A helical minibinder against the flagellar protein FliJ

The binder covers a long helical surface of FliJ from Aureimonas. Near the target's N-terminus, this surface is rich in arginine and lysine, with valines between them. Toward the C-terminus, it runs from more arginines through alanines and acidic residues to a cluster of leucines. The binder, 92 residues long, lays two helices along it.

Target sequence: MSEGKRSDRLARVLAVQERKRQQAEWALAELVREQKGLEDTRDELLDTLGAQSLMQGLFLDAKVSALRRNDLALAAVSAKQLDARERVRAENMTEKRVERAAEAALVEDRIAQDAVELLSALEDHLVARAASLE

Starting binder sequence: SEREELREELIKAAIYYIKYIEYYSNYVARLLQDIIEELRRRAGGGDGDDDDDDDHEIKIELLEEDKADVRARTREQIIRLIIIIIIIIIIS

The predicted pose of the binder on its target:
């Protein structure tokens, strides 16, 4: 009767699940940082375009092309970010379900132990009274 | 009689605890099963993450073991309460 082994199993499941949620959160944070970097690059390119009025033509074409590539990258990161946010939500929900199961298991343990202890004590009392009186 | 009244109360309490333990054990087993089914869907339904197969299998294995333990423990506790009821009846 190893009561601690059941509690250890659910604690291990929760620890693994917490690590999975953290990994999902780190992946989302990385995408957020990537988006910020792309936005900063876009702003730098736009500022450079404003300062380059004397050198038109080929330099302008290169910067417009860089802006287009940057916008495509932003769209790709935005799509990845949507998936990452969904993953964080799913892992958080799984973590909550494991927490609820662990809490319910502790309550179940308490109920079962209380019932056995109370009724066993009353049983002992009845046996002792029967033996002493009859 | 006072002894007979106490005996009846003890039998009622034991039956009450049997029903309560059974209900709560089914609730815990359902919570565990819901998690297991969700993890299997994510691993086997084509929506799974290739990097996390070992983690899903570990979680599923631990949860299946806990569900089996809930069933075995509930059976043992109910048997203990039934034995207590039988002893109470025999003493009377």
């Amino acid at each position: 009767m190893s009561e601690g082994k059941r509690s250890d199993r659910l604690a291990r499941v929760l620890a693994v699940q917490e690590r999975k949620r953290q990994q999902a959160e780190w992946a989302l944070a990385e995408l957020v940082r990537e988006q910020k970097g792309l936005e900063d690059t876009r702003d730098e390119l736009l500022d450079t375009l404003g300062a380059q009025s004397l050198m038109q033509g080929l330099f302008l074409d290169a910067k417009v092309s860089a802006l287009r590539r940057n916008d495509l990258a932003l769209a790709a990161v935005s799509a990845k970010q949507l998936d990452a946010r969904e993953r964080v939500r799913a892992e958080n929900m799984t973590e909550k379900r494991v927490e609820r199961a662990a809490e319910a298991a502790l309550v179940e343990d308490r109920i079962a132990q209380d019932a056995v202890e109370l009724l066993s004590a009353l049983e002992d009392h009845l046996v002792a009274r029967a033996a002493s009186l009859e | 009689s006072e002894r007979e009244e106490l005996r009846e109360e003890l039998i009622k309490a034991a039956i009450y605890y049997i029903k309560y333990i059974e209900y709560y054990s089914n609730y815990v087993a359902r919570l565990l099963q819901d998690i297991i089914e969700e993890l299997r869907r994510r691993a086997g339904g084509g929506d799974g993450d290739d990097d996390d197969d070992d983690d899903h299998e570990i979680k599923i294995e631990l949860l299946e073991e806990d569900k089996a333990d809930v069933r075995a423990r509930t059976r043992e506790q109910i048997i203990r309460l039934i034995i207590i009821i039988i002893i109470i009846i025999i003493i009377s």

All structures here are computed, and so is every verdict on whether binding rises, falls or holds; nothing is measured. Each variant is compared with the parent sequence, meaning the best design up to that point. Substitutions always refer to the binder.

1. The I21D/L62N/R80N change is predicted to hurt binding severely. In the parent, binder I21 on the first helix rests against target A112. On the second, L62 lies across target R9, R12 and V13, while R80 only grazes target V116. The variant has no reliable modelled pose. Placing a charge against alanine could be costly, but the substitutions cannot be judged separately.

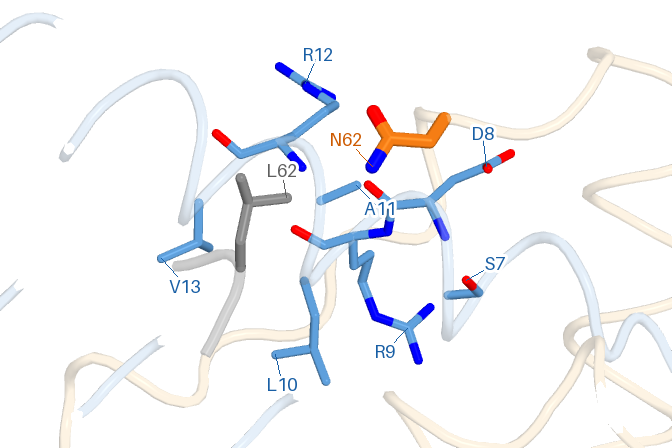
L62N near target R9, R12 and V13, with the variant laid onto the earlier pose; in close-ups the old side chain is gray, the new one orange and the target's residues blue. Dashes in these pictures mark polar contacts in a single prediction; the discussion ignores those that don't recur across predictions.

2. Following L31I/R42K/E65D, the binder is expected to bind much more weakly. Its L31 normally packs against target R100 and A101, R42 pairs with target E91 and hydrogen-bonds to T94, and E65 skims target R9. The variant cannot be placed with confidence. Each substitution preserves chemical class, so shape or reach may be at issue.

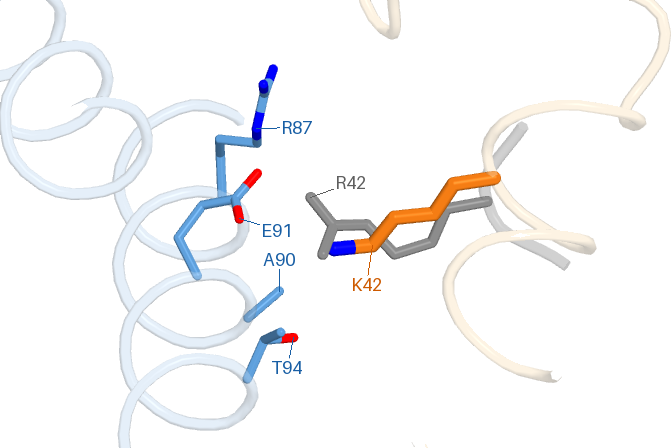
R42K with target R87, A90, E91 and T94.

3. In the L39A/D52Q/K59G variant, predicted recognition is far poorer. Binder L39 has little contact to lose, but D52 forms salt bridges with target K20 and R87, and K59 lies over target V13 and V16 while hydrogen-bonding to Q17. No dependable pose emerges. Glycine removes that side chain entirely and may also loosen the second helix.

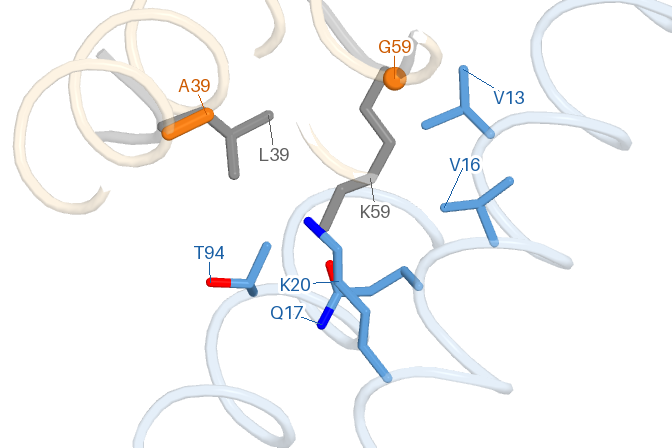
K59G and L39A with target V13, V16, Q17, K20 and T94.

4. The K59Q/D66N/I84L change is predicted to help binding. Binder Q59 keeps the lysine's contacts and adds a hydrogen bond to the backbone of target V13. N66 trades a salt bridge with target R9 for hydrogen bonds to R9 and the R6 backbone, and neighbouring binder E65 now pairs with R9. L84 extends the packing from target L119 to L122 and E123. Amides can both donate and accept hydrogen bonds, which may suit this site, although the credit is shared. This variant becomes the parent.

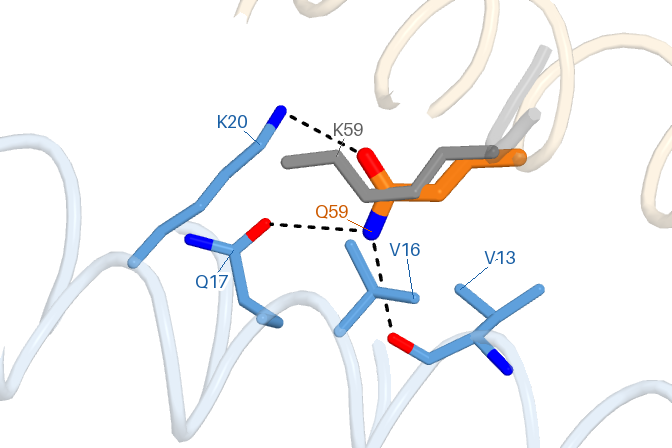
K59Q with target V13, V16, Q17 and K20.

5. Following E65P/V70N/R73Q, computed binding is much weaker. In the parent, E65 pairs with target R9, V70 touches target E108, and R73 forms salt bridges with target E108 and D109. The variant's placement is uncertain. Neutralizing R73 removes a partner for that acidic pair, and proline is likely to disrupt the helix; either could account for the loss.

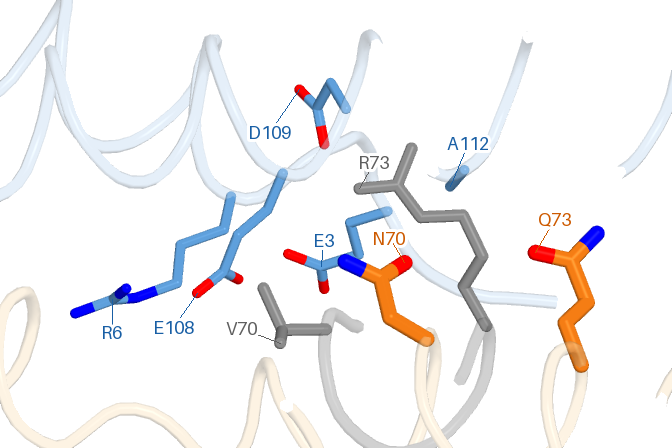
R73Q and V70N with target E3, R6, E108, D109 and A112.

6. In the I21L/L31Y/E38W variant, modelled recognition falls sharply. Binder I21 only brushes target I111 and A115 in this parent, whereas L31 packs on target R100 and A101 and E38 pairs with target R97. No trustworthy pose results. As with L31I, altering L31 accompanies a large loss, hinting at a close fit that other side chains match poorly.

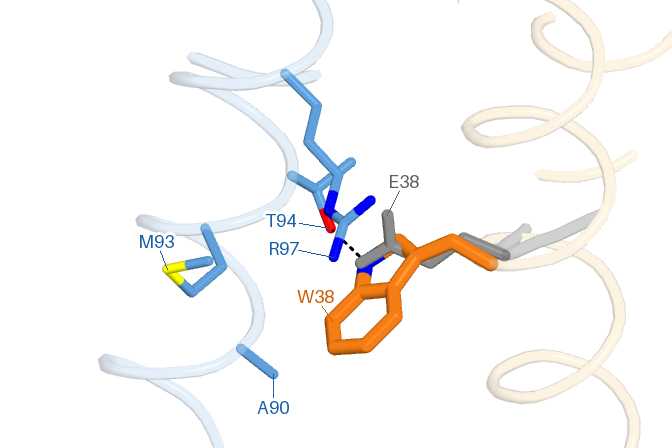
E38W with target A90, M93, T94 and R97.

7. The V28I/R73F/I91M change is predicted to hurt binding badly. Binder I28 adds target A105 to the valine's contacts, and M91 packs on target L126, giving up a backbone hydrogen bond with R129. F73 still lies against target E108 and A112 but cannot form the salt bridges to E108 and D109. Binder Q59 and N66 also lose hydrogen bonds. Nonpolar packing seems a poor replacement for charge pairing here.

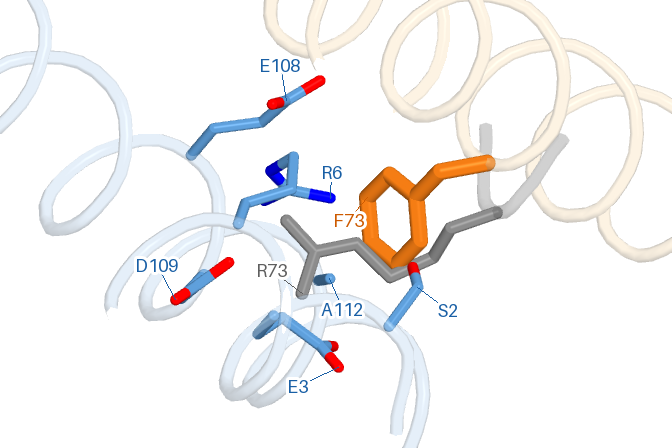
R73F with target S2, E3, R6, E108, D109 and A112.

8. Following Y20L/V70N/R80W, the binder is expected to bind more weakly. Its L20 retains the contact with target I111, and N70 exchanges packing on target E108 for a hydrogen bond to R6. Where R80 lay on target L119 and paired with E123, W80 finds no lasting partner. Binder V28 also loses target E108, so the cost may be spread over several sites.

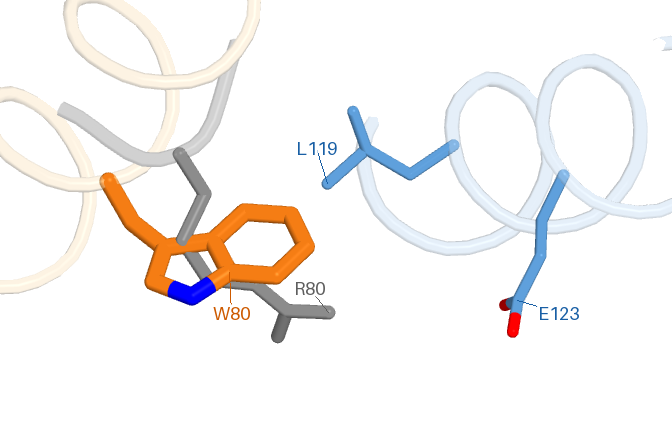
R80W with target L119 and E123.

9. In the R7Y/L62I/R73Y variant, predicted recognition is much poorer. Binder Y7 gains hydrogen bonds to target H125 and R129, while I62 keeps target R9 and V13 but loses R12. Y73 packs on target E3, R6 and A112 without the arginine's salt bridges, and binder Q59 loses its hydrogen bonds. As with glutamine and phenylalanine, an uncharged residue at 73 accompanies a large decline.

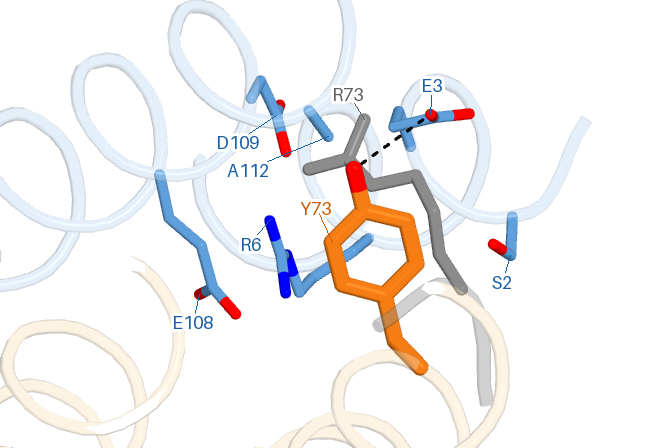
R73Y with target S2, E3, R6, E108, D109 and A112.

10. The D52E/Q59F/I88L change hurts computed binding. Binder E52 preserves the salt bridge to target R87, and L88 keeps target L122 but lets go of L126. F59 covers target V13, V16 and Q17, yet its ring cannot supply the glutamine's hydrogen bonds. Binder H56 also loses its bond to target K20. Covering the valines may not be enough at position 59.

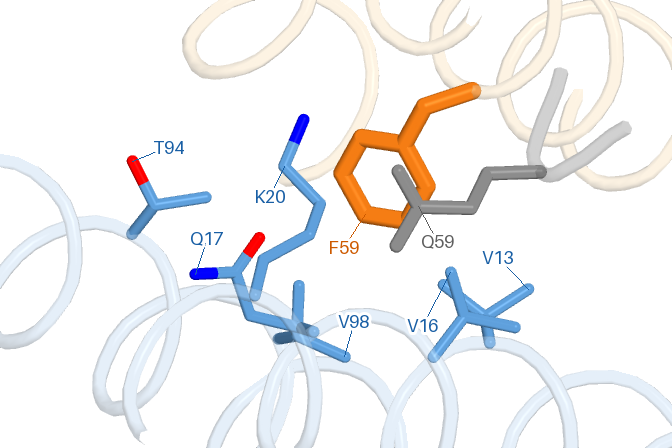
Q59F with target V13, V16, Q17, K20, T94 and V98.

11. Following L31Y/D52S/L62F, predicted binding is far weaker. Rings replace the leucines that meet target R100 and A101 (binder 31) and target R9, R12 and V13 (binder 62), and serine removes the charge facing target R87. The model does not settle on a credible pose. Crowding is plausible, with L31Y again a suspect, though it is not isolated.

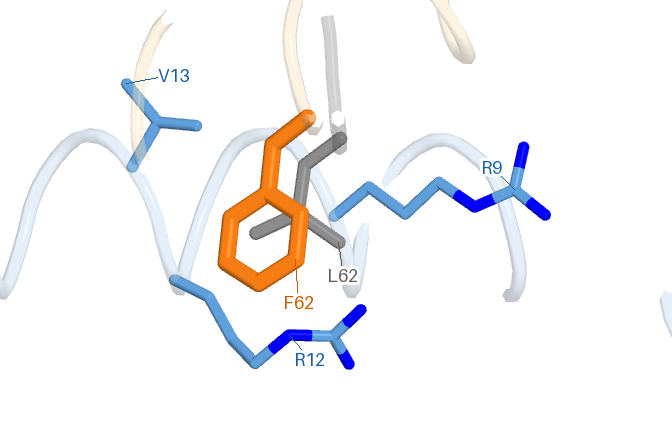
L62F with target R9, R12 and V13.

12. In the R42Y/D52G/N66Q variant, modelled recognition is essentially intact. Binder Y42 rests on target A90, surrendering the links to E91 and T94 but also ending a like-charge approach to R87. G52 loses its salt bridge with target R87, and Q66 still hydrogen-bonds to target R9. The salt bridges at 42 and 52 thus appear dispensable, at least in this combination. The parent is retained.

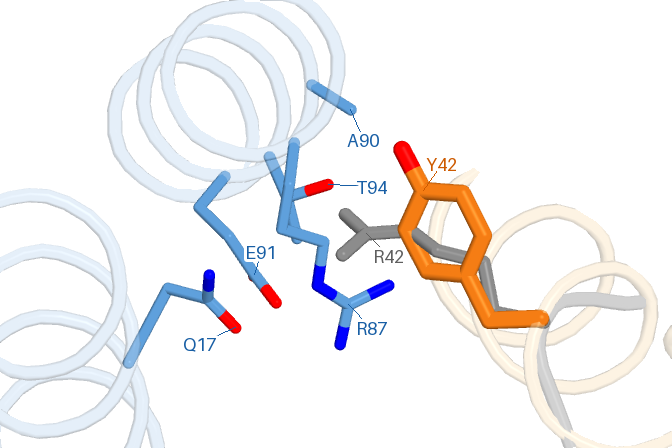
R42Y with target Q17, R87, A90, E91 and T94.

13. The R3Q/I21W/L84M change is predicted to hurt binding. Binder Q3 reaches target H125, W21 spreads over target E108, I111 and A112, and M84 shifts from target E123 toward L118. Meanwhile, binder V28 loses target A104 and E108, and N66 loses its hydrogen bond to target R9. The bulky tryptophan may win its contacts by prying the neighbouring turns away.

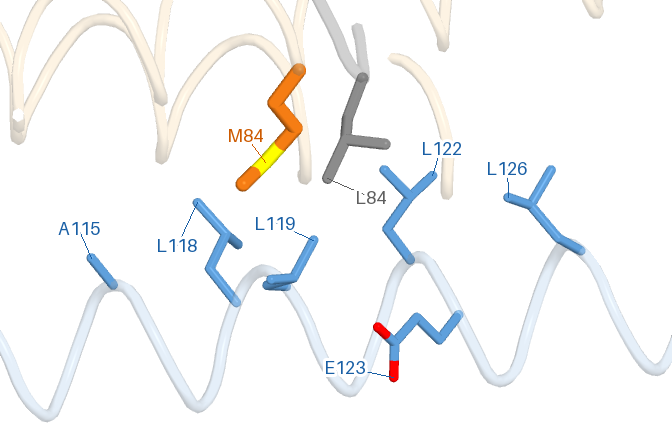
L84M with target A115, L118, L119, L122, E123 and L126.

14. Following Q77L/I87L/S92N, the binder is expected to bind more strongly. Its L77 packs on target A112 without the glutamine's hydrogen bond to that backbone. L87 keeps target L126, and N92 remains marginal beside target R129. On the first helix, I21 now packs on target I111 and A112, and A13 on target L118. Leucine, nonpolar and favourable to helices, may seat the binder better on this patch, though no single substitution is proven responsible. This variant becomes the parent.

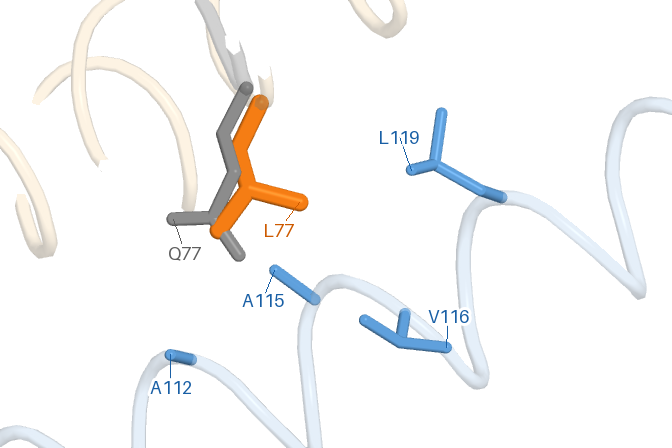
Q77L with target A112, A115, V116 and L119.

15. In the A13K/H56N/L62D variant, predicted recognition is about the same. Binder K13 still touches target L118, and N56 preserves the hydrogen bond to target K20. D62 gives up target V13 but forms a salt bridge with R12, which may compensate. Leucine is therefore not indispensable at 62, despite the losses in variants carrying asparagine, isoleucine or phenylalanine there. The parent stands.

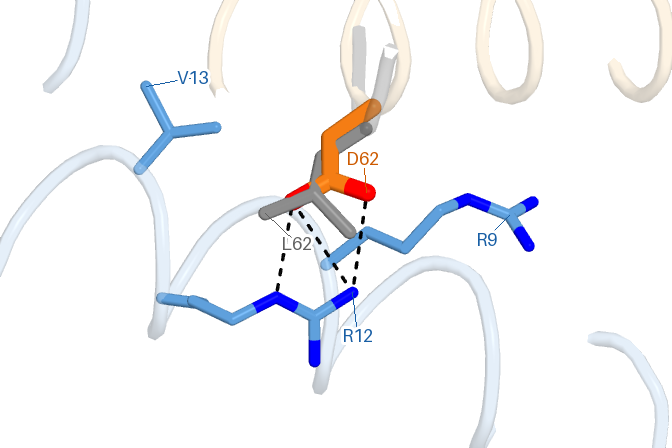
L62D with target R9, R12 and V13.

16. The L6E/Y20R/V70S change is roughly neutral for computed binding and is not adopted. Binder E6 stays at the fringe near target H125, and R20 packs on target I111 as the tyrosine did, presumably through its aliphatic stem. S70 hydrogen-bonds to target E108 as binder S25 loses its own bond to that residue, which may be an even exchange.

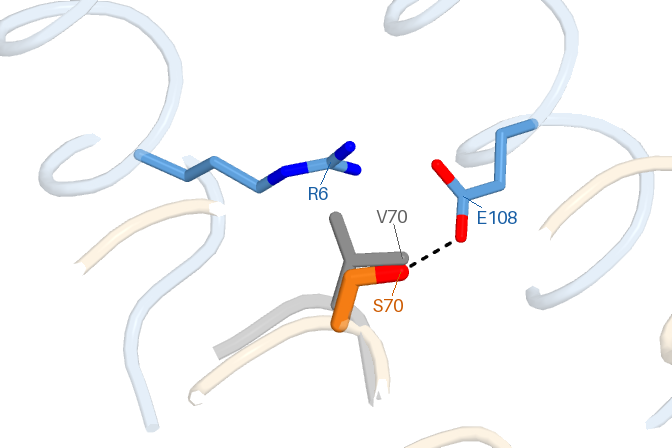
V70S with target R6 and E108.

17. Following R3T/D52Q/R80S, the binder is predicted to bind about as strongly as before. Its T3 stays barely within reach of target H125, Q52 drops the salt bridge to target R87, and S80 maintains contact with target L119. Binder Q59 gains a hydrogen bond to target K20. This tolerance of D52Q suggests that L39A or K59G weighed more in variant 3, although the parents differ. The parent is kept.

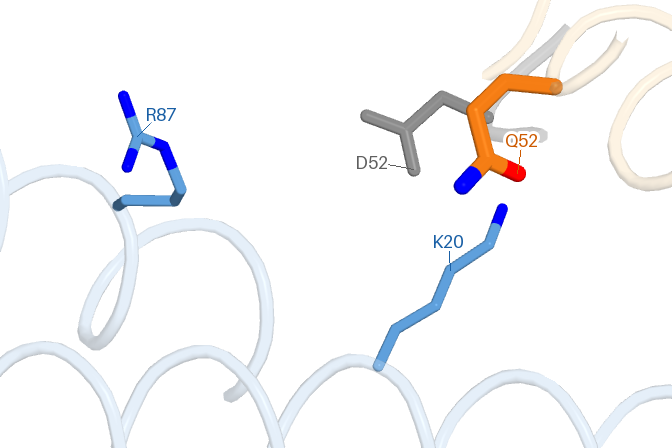
D52Q with target K20 and R87.

18. In the I21L/D34N/L77A variant, modelled recognition is far poorer. Binder L21 keeps target I111 and A112, and position 34 has no persistent contact before or after. A77 no longer reaches target A112, and binder L10 and V70 lose their packing on target H125 and E108, respectively. A gap at 77 is a plausible cause, but I21L also appears in the much weaker variant 6.

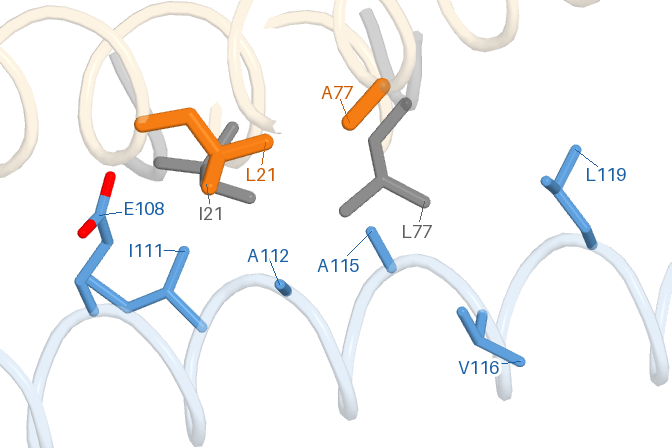
I21L and L77A with target E108, I111, A112, A115, V116 and L119.

19. The L10M/E38A/E65D change is predicted to be about neutral for binding. Binder M10 adds target L122 to its contact with H125. A38 loses the salt bridge to target R97, and D65 still touches target R9 without pairing with it. Binder I21 shifts from target I111 and A112 to A115. These two salt bridges seem expendable, or else the added packing offsets them. The parent is unchanged.

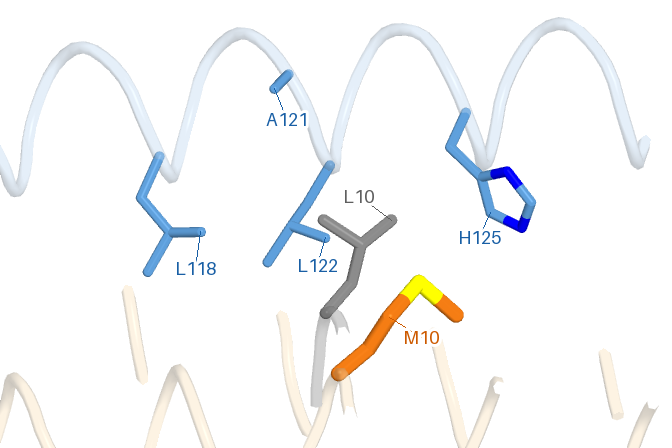
L10M with target L118, A121, L122 and H125.

The best design is variant 14, which carries K59Q/D66N/Q77L/I84L/I87L/S92N. It is predicted to bind far better than the starting sequence, and its interface is modelled with confidence.

Final binder sequence: SEREELREELIKAAIYYIKYIEYYSNYVARLLQDIIEELRRRAGGGDGDDDDDDDHEIQIELLEENKADVRARTRELIIRLIILIILIIIIN

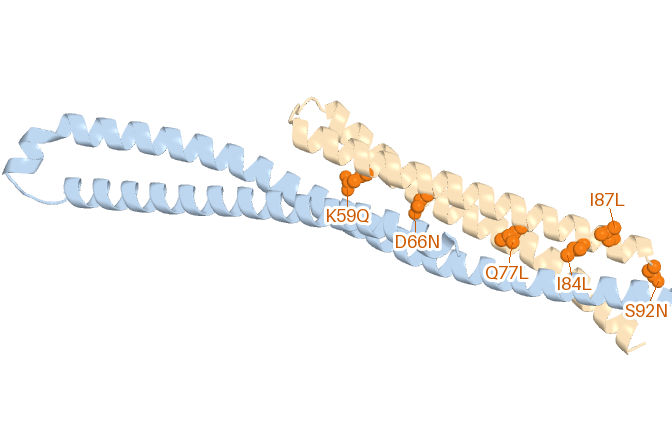
The whole final complex, with the target pale blue, the binder pale orange and the side chains that differ from the start as orange spheres.

The predictions favor medium-sized aliphatic side chains along the target's C-terminal surface, with the caution that substitutions were always tested in groups. Binder L31 fits against target R100 and A101, while I21 and L77 meet at target A112. Every variant that alters 21 or 31 fares worse, even with an isomer. Binder L84, L87 and I88 cover the patch around target L119, L122 and L126.

Among polar contacts, the predictions favor arginine at binder 73, facing target E108 and D109. They also favor amides opposite the target's N-terminal stretch: glutamine at 59 for target V13 and Q17, and asparagine or glutamine at 66 for target R6 and R9. The salt bridges from binder 38, 42, 52 and 65 appear negotiable, and 62 accepts leucine or an aspartate that pairs with target R12. The changes to avoid, on these predictions, are loss of charge at 73, bulky rings at 21, 31 or 59, truncation at 59 or 77, and proline within the second helix.